# Editing a minibinder against an enterobacterial DUF7480 protein

The binder covers a surface of loops and adjoining strands on a DUF7480 domain-containing protein from Enterobacterales, where hydrophobic side chains mix with polar and charged ones. A computed interface assessment stands behind every effect on binding described here, and neither structures nor outcomes are measured.

Target sequence: MKKYLLLLVPFFLSGCPIGDKINLHSAQAEVMNGKLCIFIDQKDIVKNENILNVRIWKGGENKYVYDKSYAMNPIPLEAGKCVPGISDFDFVPGVTYSIIVETPLYPYETNFVFVKNGDEIRLER

Starting binder, 86 residues: SREEEMKRALRKILEEVLKPEHVPYLDEIMEEEELSTYLQVVYFLYSKYKRAKERGEEEKAKEFYEMFEEAREIFLDAIEEYLEAQ

The predicted pose of the binder on its target:
């Protein structure tokens, strides 16, 4: 009688939470009045929560190209209100970006491809 | 709920950073909006420190810990000013 059953048990003990999306939160991205607006939906707002950091991830380069701390000047998180400063970032057309808005507990993330035709801005997913 | 989750997280850090003489005011401090904002900063910076430590990023961990300690002192001063105004 061979003891192959003892050799198989370790493969089932992976505690890695691959695909675990506990507390994953979404930010929204739209063009409002010709400007990029990143905001949080009403359903995702926590009363008295503050924005403490904003980061921009640039696809292709695979790095953060913008990292602004608001820890010394917290921004109240208000539903539907554009997160400040992001519209001034020099986005490259045709590039995929991830915008991360950080609060005390959780990041809020959105992704898009930045598209510009003349003066018009459009976001693709 | 997220609101209850945030309150639990903030309460844990508050219990760790409060001076003994401020402990009787813990619930009042939790409900004061301006003090809650300072506490959110304290919690955030401590979380960044812990994450940097877990990743072995010792230089970043030191920077976040120093920022956390400064934010803690600002928070504690704000508590004293609030209580003196009562």
């Amino acid at each position: 009688m061979k003891k192959y059953l003892l050799l198989l048990v370790p493969f089932f003990l992976s505690g890695c939470p691959i695909g675990d999306k506990i507390n994953l939160h979404s930010a929204q991205a739209e063009v409002m009045n010709g400007k990029l607006c990143i905001f949080i939906d009403q359903k995702d707002i926590v009363k008295n929560e503050n924005i403490l950091n904003v980061r921009i991830w640039k696809g292709g380069e695979n790095k953060y190209v913008y990292d602004k701390s608001y820890a010394m000047n917290p921004i109240p998180l208000e539903a539907g209100k554009c997160v400040p400063g992001i519209s001034d970032f020099d986005f490259v057309p045709g590039v995929t970006y991830s915008i991360i808005v950080e609060t005390p507990l959780y990041p809020y993330e959105t992704n898009f491809v930045f598209v510009k035709n003349g003066d018009e801005i459009r976001l693709e997913r | 709920s997220r609101e209850e989750e945030m309150k639990r997280a903030l309460r844990k850090i508050l219990e760790e950073v409060l001076k003994p003489e401020h402990v009787p005011y813990l619930d009042e401090i939790m409900e004061e909006e301006e003090l809650s904002t300072y506490l959110q900063v304290v919690y955030f910076l401590y979380s960044k420190y812990k994450r940097a430590k877990e990743r072995g990023e010792e230089e970043k961990a030191k920077e976040f810990y120093e920022m956390f300690e400064e934010a803690r002192e600002i928070f504690l001063d704000a508590i004293e000013e609030y209580l003196e105004a009562q």

The binder's first helix lies against the target's His25, Asp44, Val46, Leu105 and Tyr106. Its third helix meets the target's Asn48, Asn50, Leu52, Ala71, Pro74, Glu102 and Pro104. Each variant edits the incumbent, the best design so far, and its edits carry forward only if it replaces that design.

## Val41→Ala/Lys48→Leu

This variant is predicted to impair binding severely, and no reliable pose emerges. The binder's Val41 rests on the target's Ala71, while Lys48 forms a salt bridge with the target's Glu102, close to the like-charged Arg55. Alanine offers less packing surface and leucine no charge, so either loss could matter.

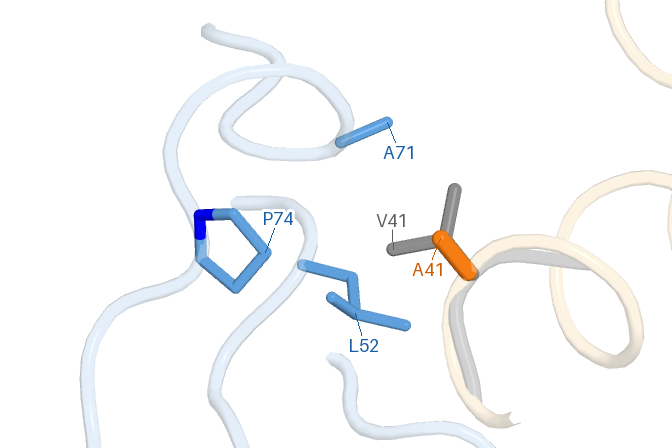
Val41→Ala on the earlier pose near target Leu52, Ala71 and Pro74, with the old side chain gray, the new one orange and target residues blue. Here and below, any dashes link polar atoms that lie close in one sampled model; a bond that most other predictions lack is treated as absent in the text.

## Arg2→Lys/Lys12→Glu

The pair comes out far behind in the prediction. Lys2 keeps arginine's salt bridge to the target's Asp44 but loses its hydrogen bonds to His25 and Tyr108, perhaps because an amine bridges partners less readily than a guanidinium. Binder position 12 has no stable contact in either form. The pose shifts, and the binder's Arg51 gains a salt bridge with the target's Asp20.

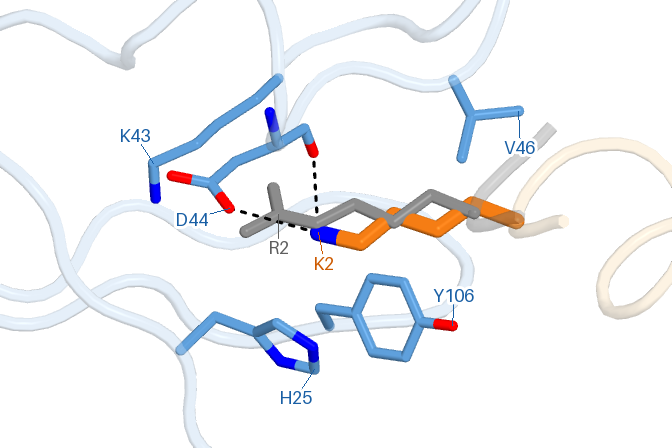
Arg2→Lys, with the old binder overlaid on the new pose, near target His25, Asp44, Val46 and Tyr106.

## Glu3→Trp/Tyr43→Glu

These edits are computed to be highly unfavorable, leaving the docking uncertain. The binder's Glu3 only grazes the target's Val46 and Lys47, whereas Tyr43 lies against Pro104 and Leu105. A carboxylate on that nonpolar patch may be costly, though the bulky tryptophan could also contribute.

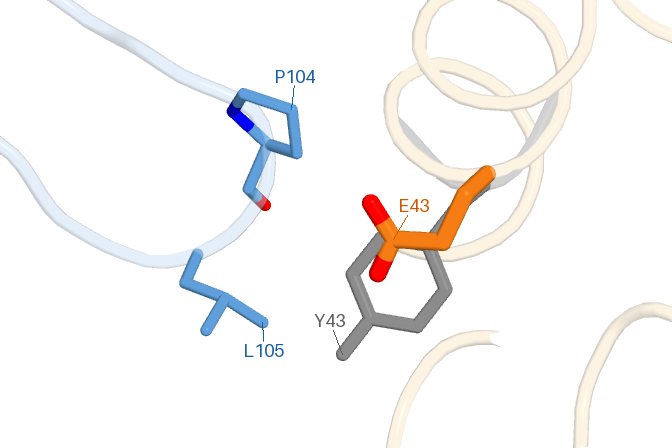
Tyr43→Glu on the earlier pose, beside target Pro104 and Leu105.

## Arg2→Lys/Thr37→Gln

The prediction puts this variant far behind, without a dependable pose. It replaces the binder's Thr37, which sits on the target's Pro74, with a longer polar residue. Both Lys2 variants fare badly, which casts suspicion on lysine without isolating it.

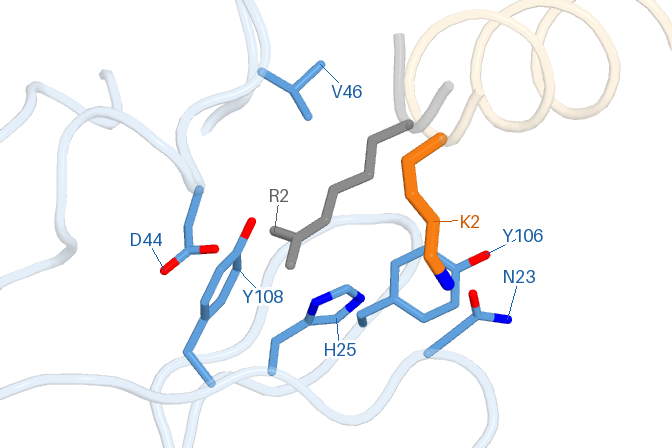
Arg2→Lys on the earlier pose, near target His25, Asp44, Tyr106 and Tyr108.

## Arg8→Glu/Thr37→Val

Predicted binding is essentially unchanged, and the incumbent stays. Valine resembles threonine in shape and keeps the contact with the target's Pro74, suggesting that the hydroxyl is dispensable. Binder position 8 stays off the interface. Elsewhere, the binder's Arg2 trades the target's His25 for Leu105, and its Glu3 pairs with the target's Lys47.

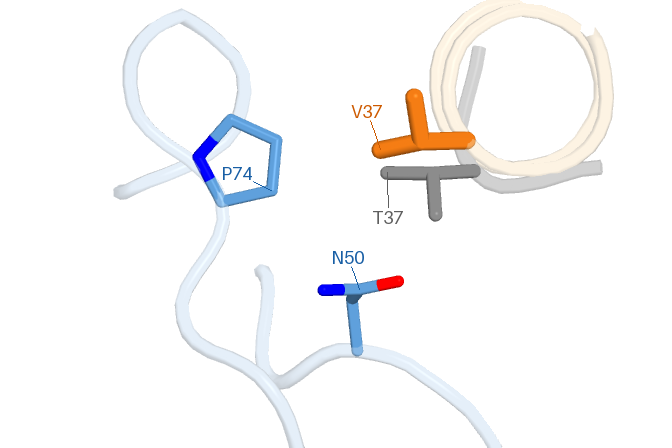
Thr37→Val beside target Asn50 and Pro74.

## Glu3→Ser/Glu33→His

This combination is predicted to weaken binding greatly, and its placement is unresolved. The binder's Glu33 leans on the target's Asn48, and Glu3 is peripheral. Both edits remove negative charge, but such modest contacts do not explain so large a decline.

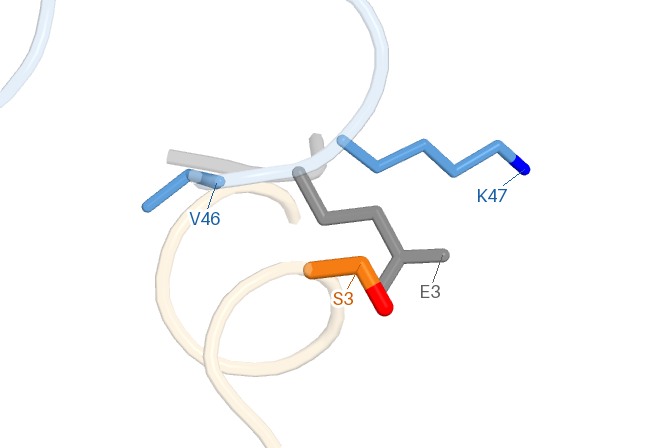
Glu3→Ser beside target Val46 and Lys47.

## Glu33→Gln/Tyr43→Met

The computed effect is strongly unfavorable, with no trustworthy complex. Glutamine keeps the shape of the binder's Glu33 beside the target's Asn48, but not its charge. Methionine replaces the flat ring against the target's Pro104 and Leu105 with a flexible chain that may fit less well.

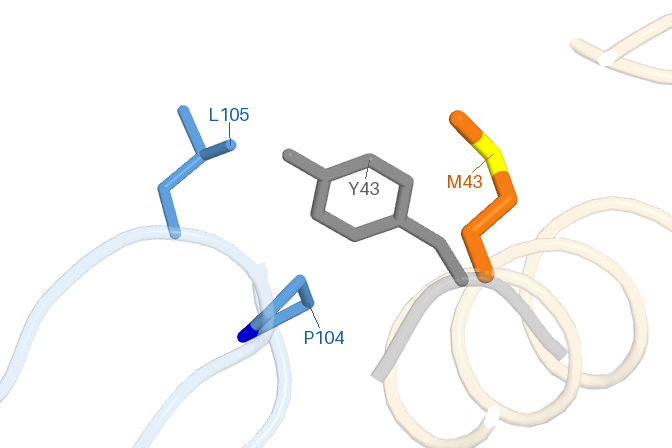
Tyr43→Met on the earlier pose, beside target Pro104 and Leu105.

## Glu5→Leu/Met6→Trp

Here the design falls far behind in the prediction and has no settled pose. The binder's Glu5 hydrogen-bonds to the target's Tyr106, which leucine's side chain cannot do. Met6 fits among the target's Val46, Glu49 and Leu105, where a rigid indole may be too large.

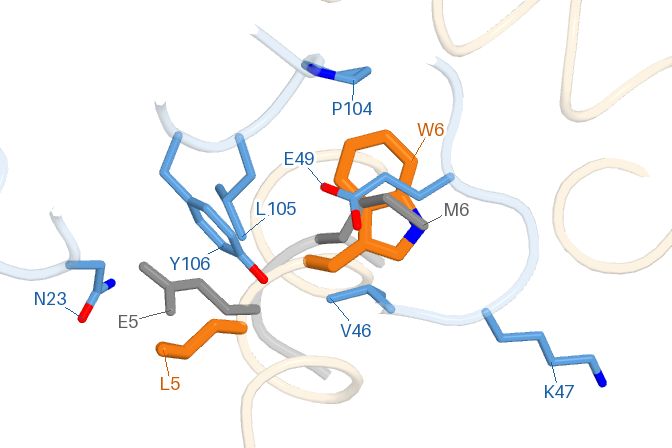
Glu5→Leu and Met6→Trp near target Val46, Glu49, Leu105 and Tyr106.

## Arg2→Phe/Ala9→Phe

The two phenylalanines are predicted to impair binding sharply. Phe2 lies against the target's Val46, Asn48, Glu49 and Leu105, giving up arginine's polar network, while Phe9 loses alanine's faint contact with Leu105. As the pose shifts, the binder's Glu5 leaves the target's Tyr106 and its Met6 leaves Val46. The new packing apparently fails to compensate.

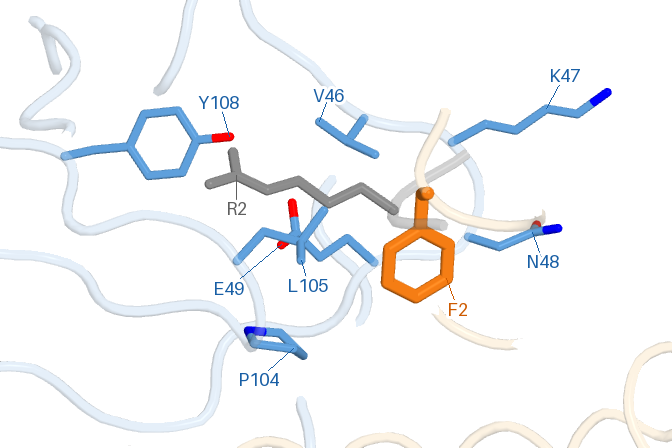
Arg2→Phe near target Val46, Asn48, Glu49 and Leu105.

## Glu54→Ala/Ile74→Met

This variant is computed to be plainly unfavorable. Neither original binder residue holds a lasting target contact, and the new Met74, in the fourth helix, merely brushes the target's Met72. The pose moves and the binder's Arg2 loses its hydrogen bonds to the target's His25 and Asp44 backbone. Those losses also accompany the neutral Arg8→Glu/Thr37→Val, so they are an incomplete explanation.

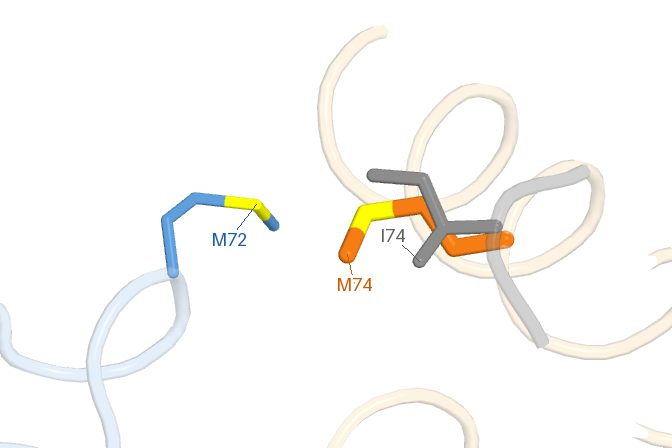
Ile74→Met beside target Met72.

## Glu5→Pro/Thr37→His

Predicted binding deteriorates greatly, and no pose is convincing. Proline removes the binder's hydrogen bond to the target's Tyr106 and may distort the first helix. Histidine may crowd the target's Pro74, where the smaller threonine and valine both fit.

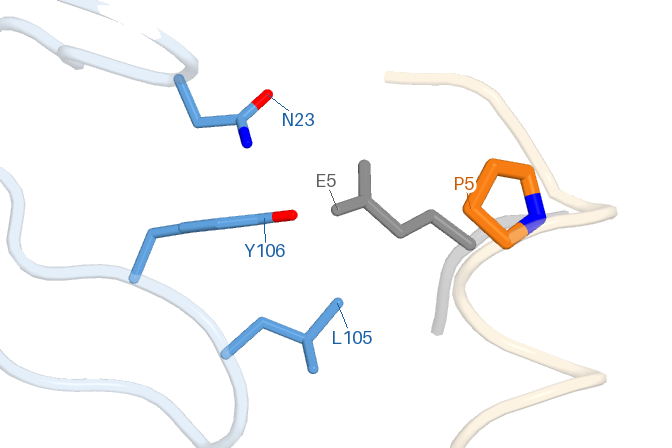
Glu5→Pro on the earlier pose, near target Leu105 and Tyr106.

## Glu5→Arg/Tyr43→Phe

These edits come out well behind in the prediction, a large setback with no secure pose. Arginine reverses the charge facing the target's Tyr106 and cannot accept its hydrogen bond. Phenylalanine removes only a hydroxyl beside the target's Pro104 and Leu105, so binder position 5 is the likelier cause, though this is unproven.

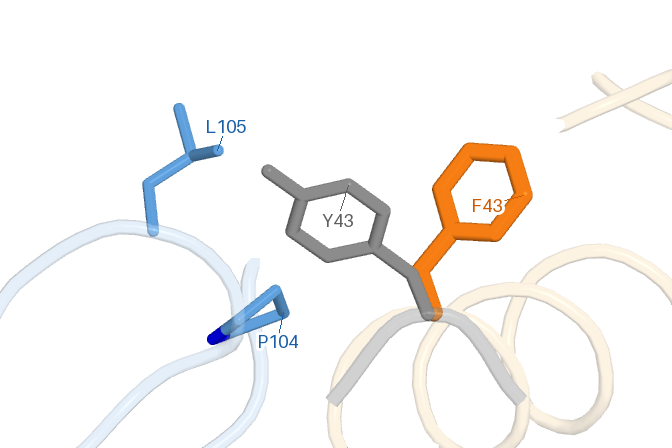
Tyr43→Phe on the earlier pose, beside target Pro104 and Leu105.

## Val41→Leu/Lys48→Met

The computation finds this pair very unfavorable and cannot place the binder reliably. Leucine adds bulk against the target's Ala71, and methionine forfeits the salt bridge to its Glu102. That lost charge is shared with Val41→Ala/Lys48→Leu, but both variants also disturb the valine.

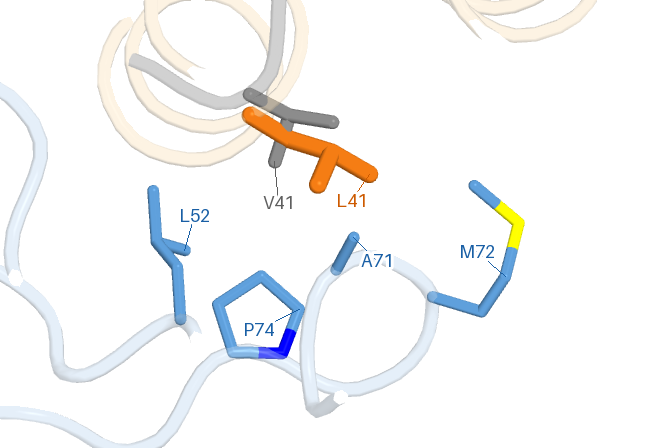
Val41→Leu on the earlier pose, near target Leu52, Ala71 and Pro74.

## Tyr43→His/Met67→Gln

This variant is predicted to improve binding and becomes the incumbent. His43 still lies against the target's Pro104 and adds a hydrogen bond to its backbone, while giving up Leu105. The binder's Phe44 also loses Pro104. The new bond is a plausible source of the gain, although Gln67, off the interface in the fourth helix, may act indirectly.

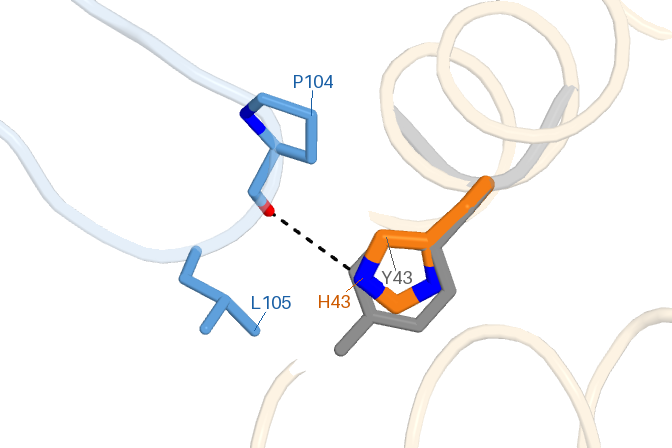
Tyr43→His beside target Pro104 and Leu105.

## Glu33→Asp/Phe44→His

Against the new incumbent, these edits are computed to be severely unfavorable, with the pose in doubt. The binder's Phe44 covers the target's Leu52, Asn53 and Glu102, and a smaller, more polar ring may cover them poorly. Aspartate keeps its charge but has less reach toward the target's Asn48.

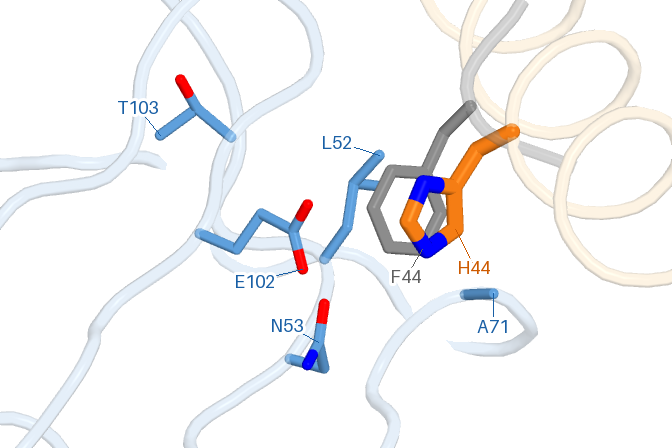
Phe44→His near target Leu52, Asn53 and Glu102.

## Arg2→Phe/Glu33→Ala

The prediction leaves this variant far behind and without a credible pose. Phenylalanine cannot reproduce arginine's polar bonds to the target's His25 and Asp44, and alanine trims away most of the side chain that meets its Asn48.

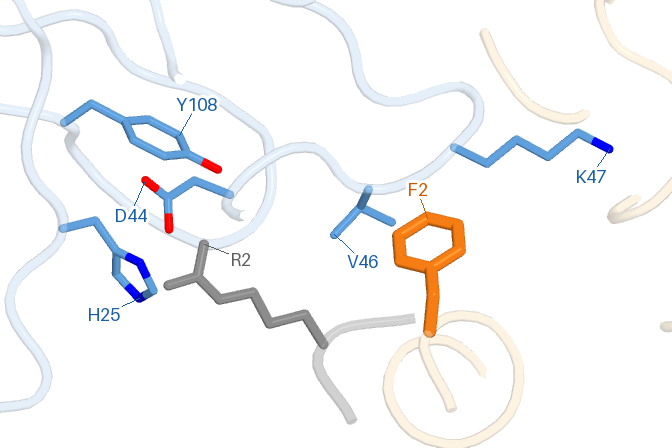
Arg2→Phe on the earlier pose, near target His25, Asp44 and Val46.

## Met6→Val/Ala9→Val

A large loss of binding is predicted, and the docking is indeterminate. Valine may be too short to span the target's Val46 and Leu105 as the binder's Met6 does. Ala9 only skims Leu105, but two β-branched residues could also destabilize the first helix.

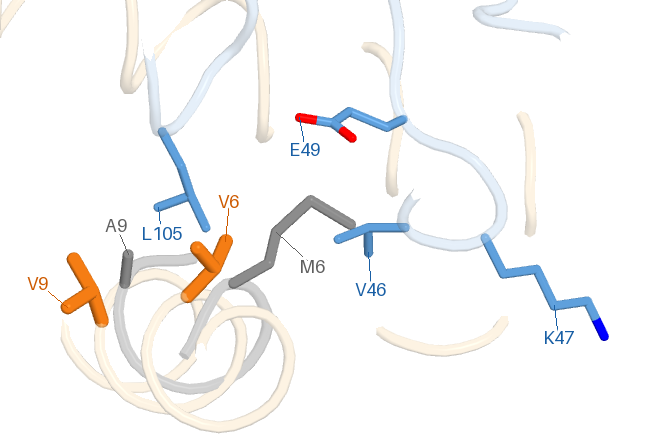
Met6→Val and Ala9→Val on the earlier pose, near target Val46 and Leu105.

## Ser36→Asn/Glu54→Ala

This pair comes out ahead in the prediction and takes over as the incumbent. Asn36 lightly touches the target's Asn48, where serine has no persistent contact, and Ala54 remains off the interface. So faint a contact hardly explains the gain. Ala54 also appears in an unfavorable variant, and its own effect remains unknown.

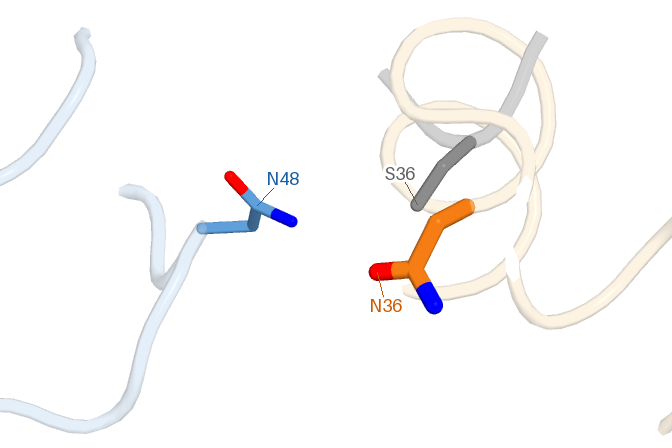
Ser36→Asn beside target Asn48.

## Pro24→Gln/Leu45→Phe

The computed result is about level, so the incumbent stands. Phe45 sits more fully on the target's Ala71 than leucine does, and the binder's Met6 picks up the target's Glu49. Perhaps offsetting this, the binder's His43 and Phe44 lose packing against the target's Pro104 and Asn53, respectively. Position 24, in a binder loop, stays clear of the target.

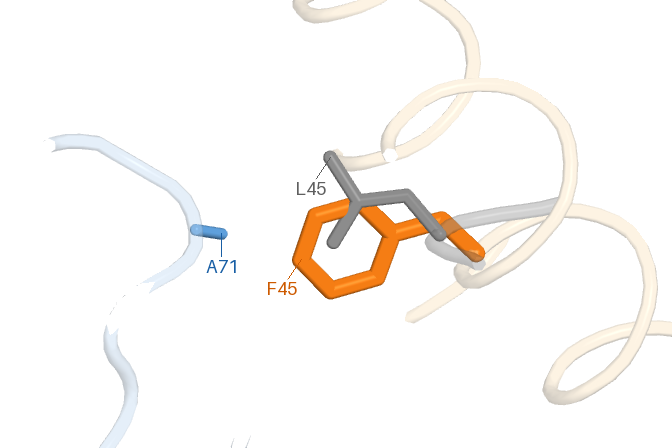
Leu45→Phe beside target Ala71.

## The resulting design

The best design carries Ser36→Asn/Tyr43→His/Glu54→Ala/Met67→Gln. It comes out far ahead of the start in the prediction, with a confidently modelled interface.

Final sequence: SREEEMKRALRKILEEVLKPEHVPYLDEIMEEEELNTYLQVVHFLYSKYKRAKARGEEEKAKEFYEQFEEAREIFLDAIEEYLEAQ

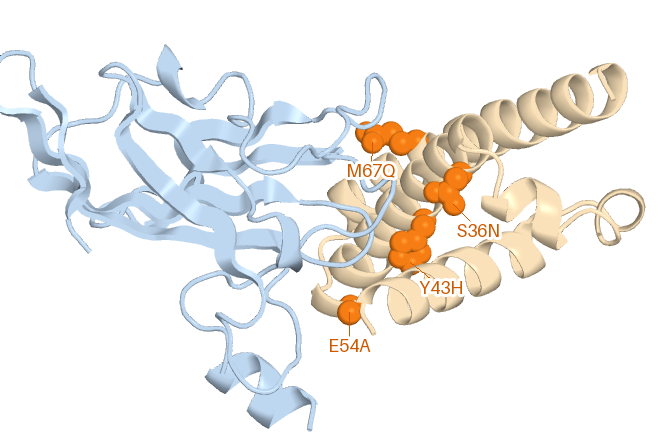
The final complex, with the target pale blue, the binder pale orange and side chains that differ from the start as orange spheres.

## What this target wants from a binder

Because all edits come in pairs, individual preferences are inferences. On the binder's first helix, the predictions favor arginine at position 2 against the target's His25 and Asp44, glutamate at 5 to hydrogen-bond with Tyr106, and flexible methionine at 6 across Val46 and Leu105.

On the third helix, they favor glutamate at 33 beside the target's Asn48, compact threonine or valine at 37 on Pro74, and valine at 41 on Ala71. Histidine at 43 reaches the Pro104 backbone, phenylalanine at 44 covers Leu52, and lysine at 48 pairs with Glu102. The binder's Gln40, never edited, hydrogen-bonds to the target's Asn50 and the Asn48 backbone and looks worth keeping.

The predictions argue against replacing the polar partners at binder positions 2, 5 and 48, resizing 6 or 41, or enlarging 9 or 37. Even conservative edits, such as Arg2→Lys and Glu33→Asp, appear only in variants with much weaker predicted binding.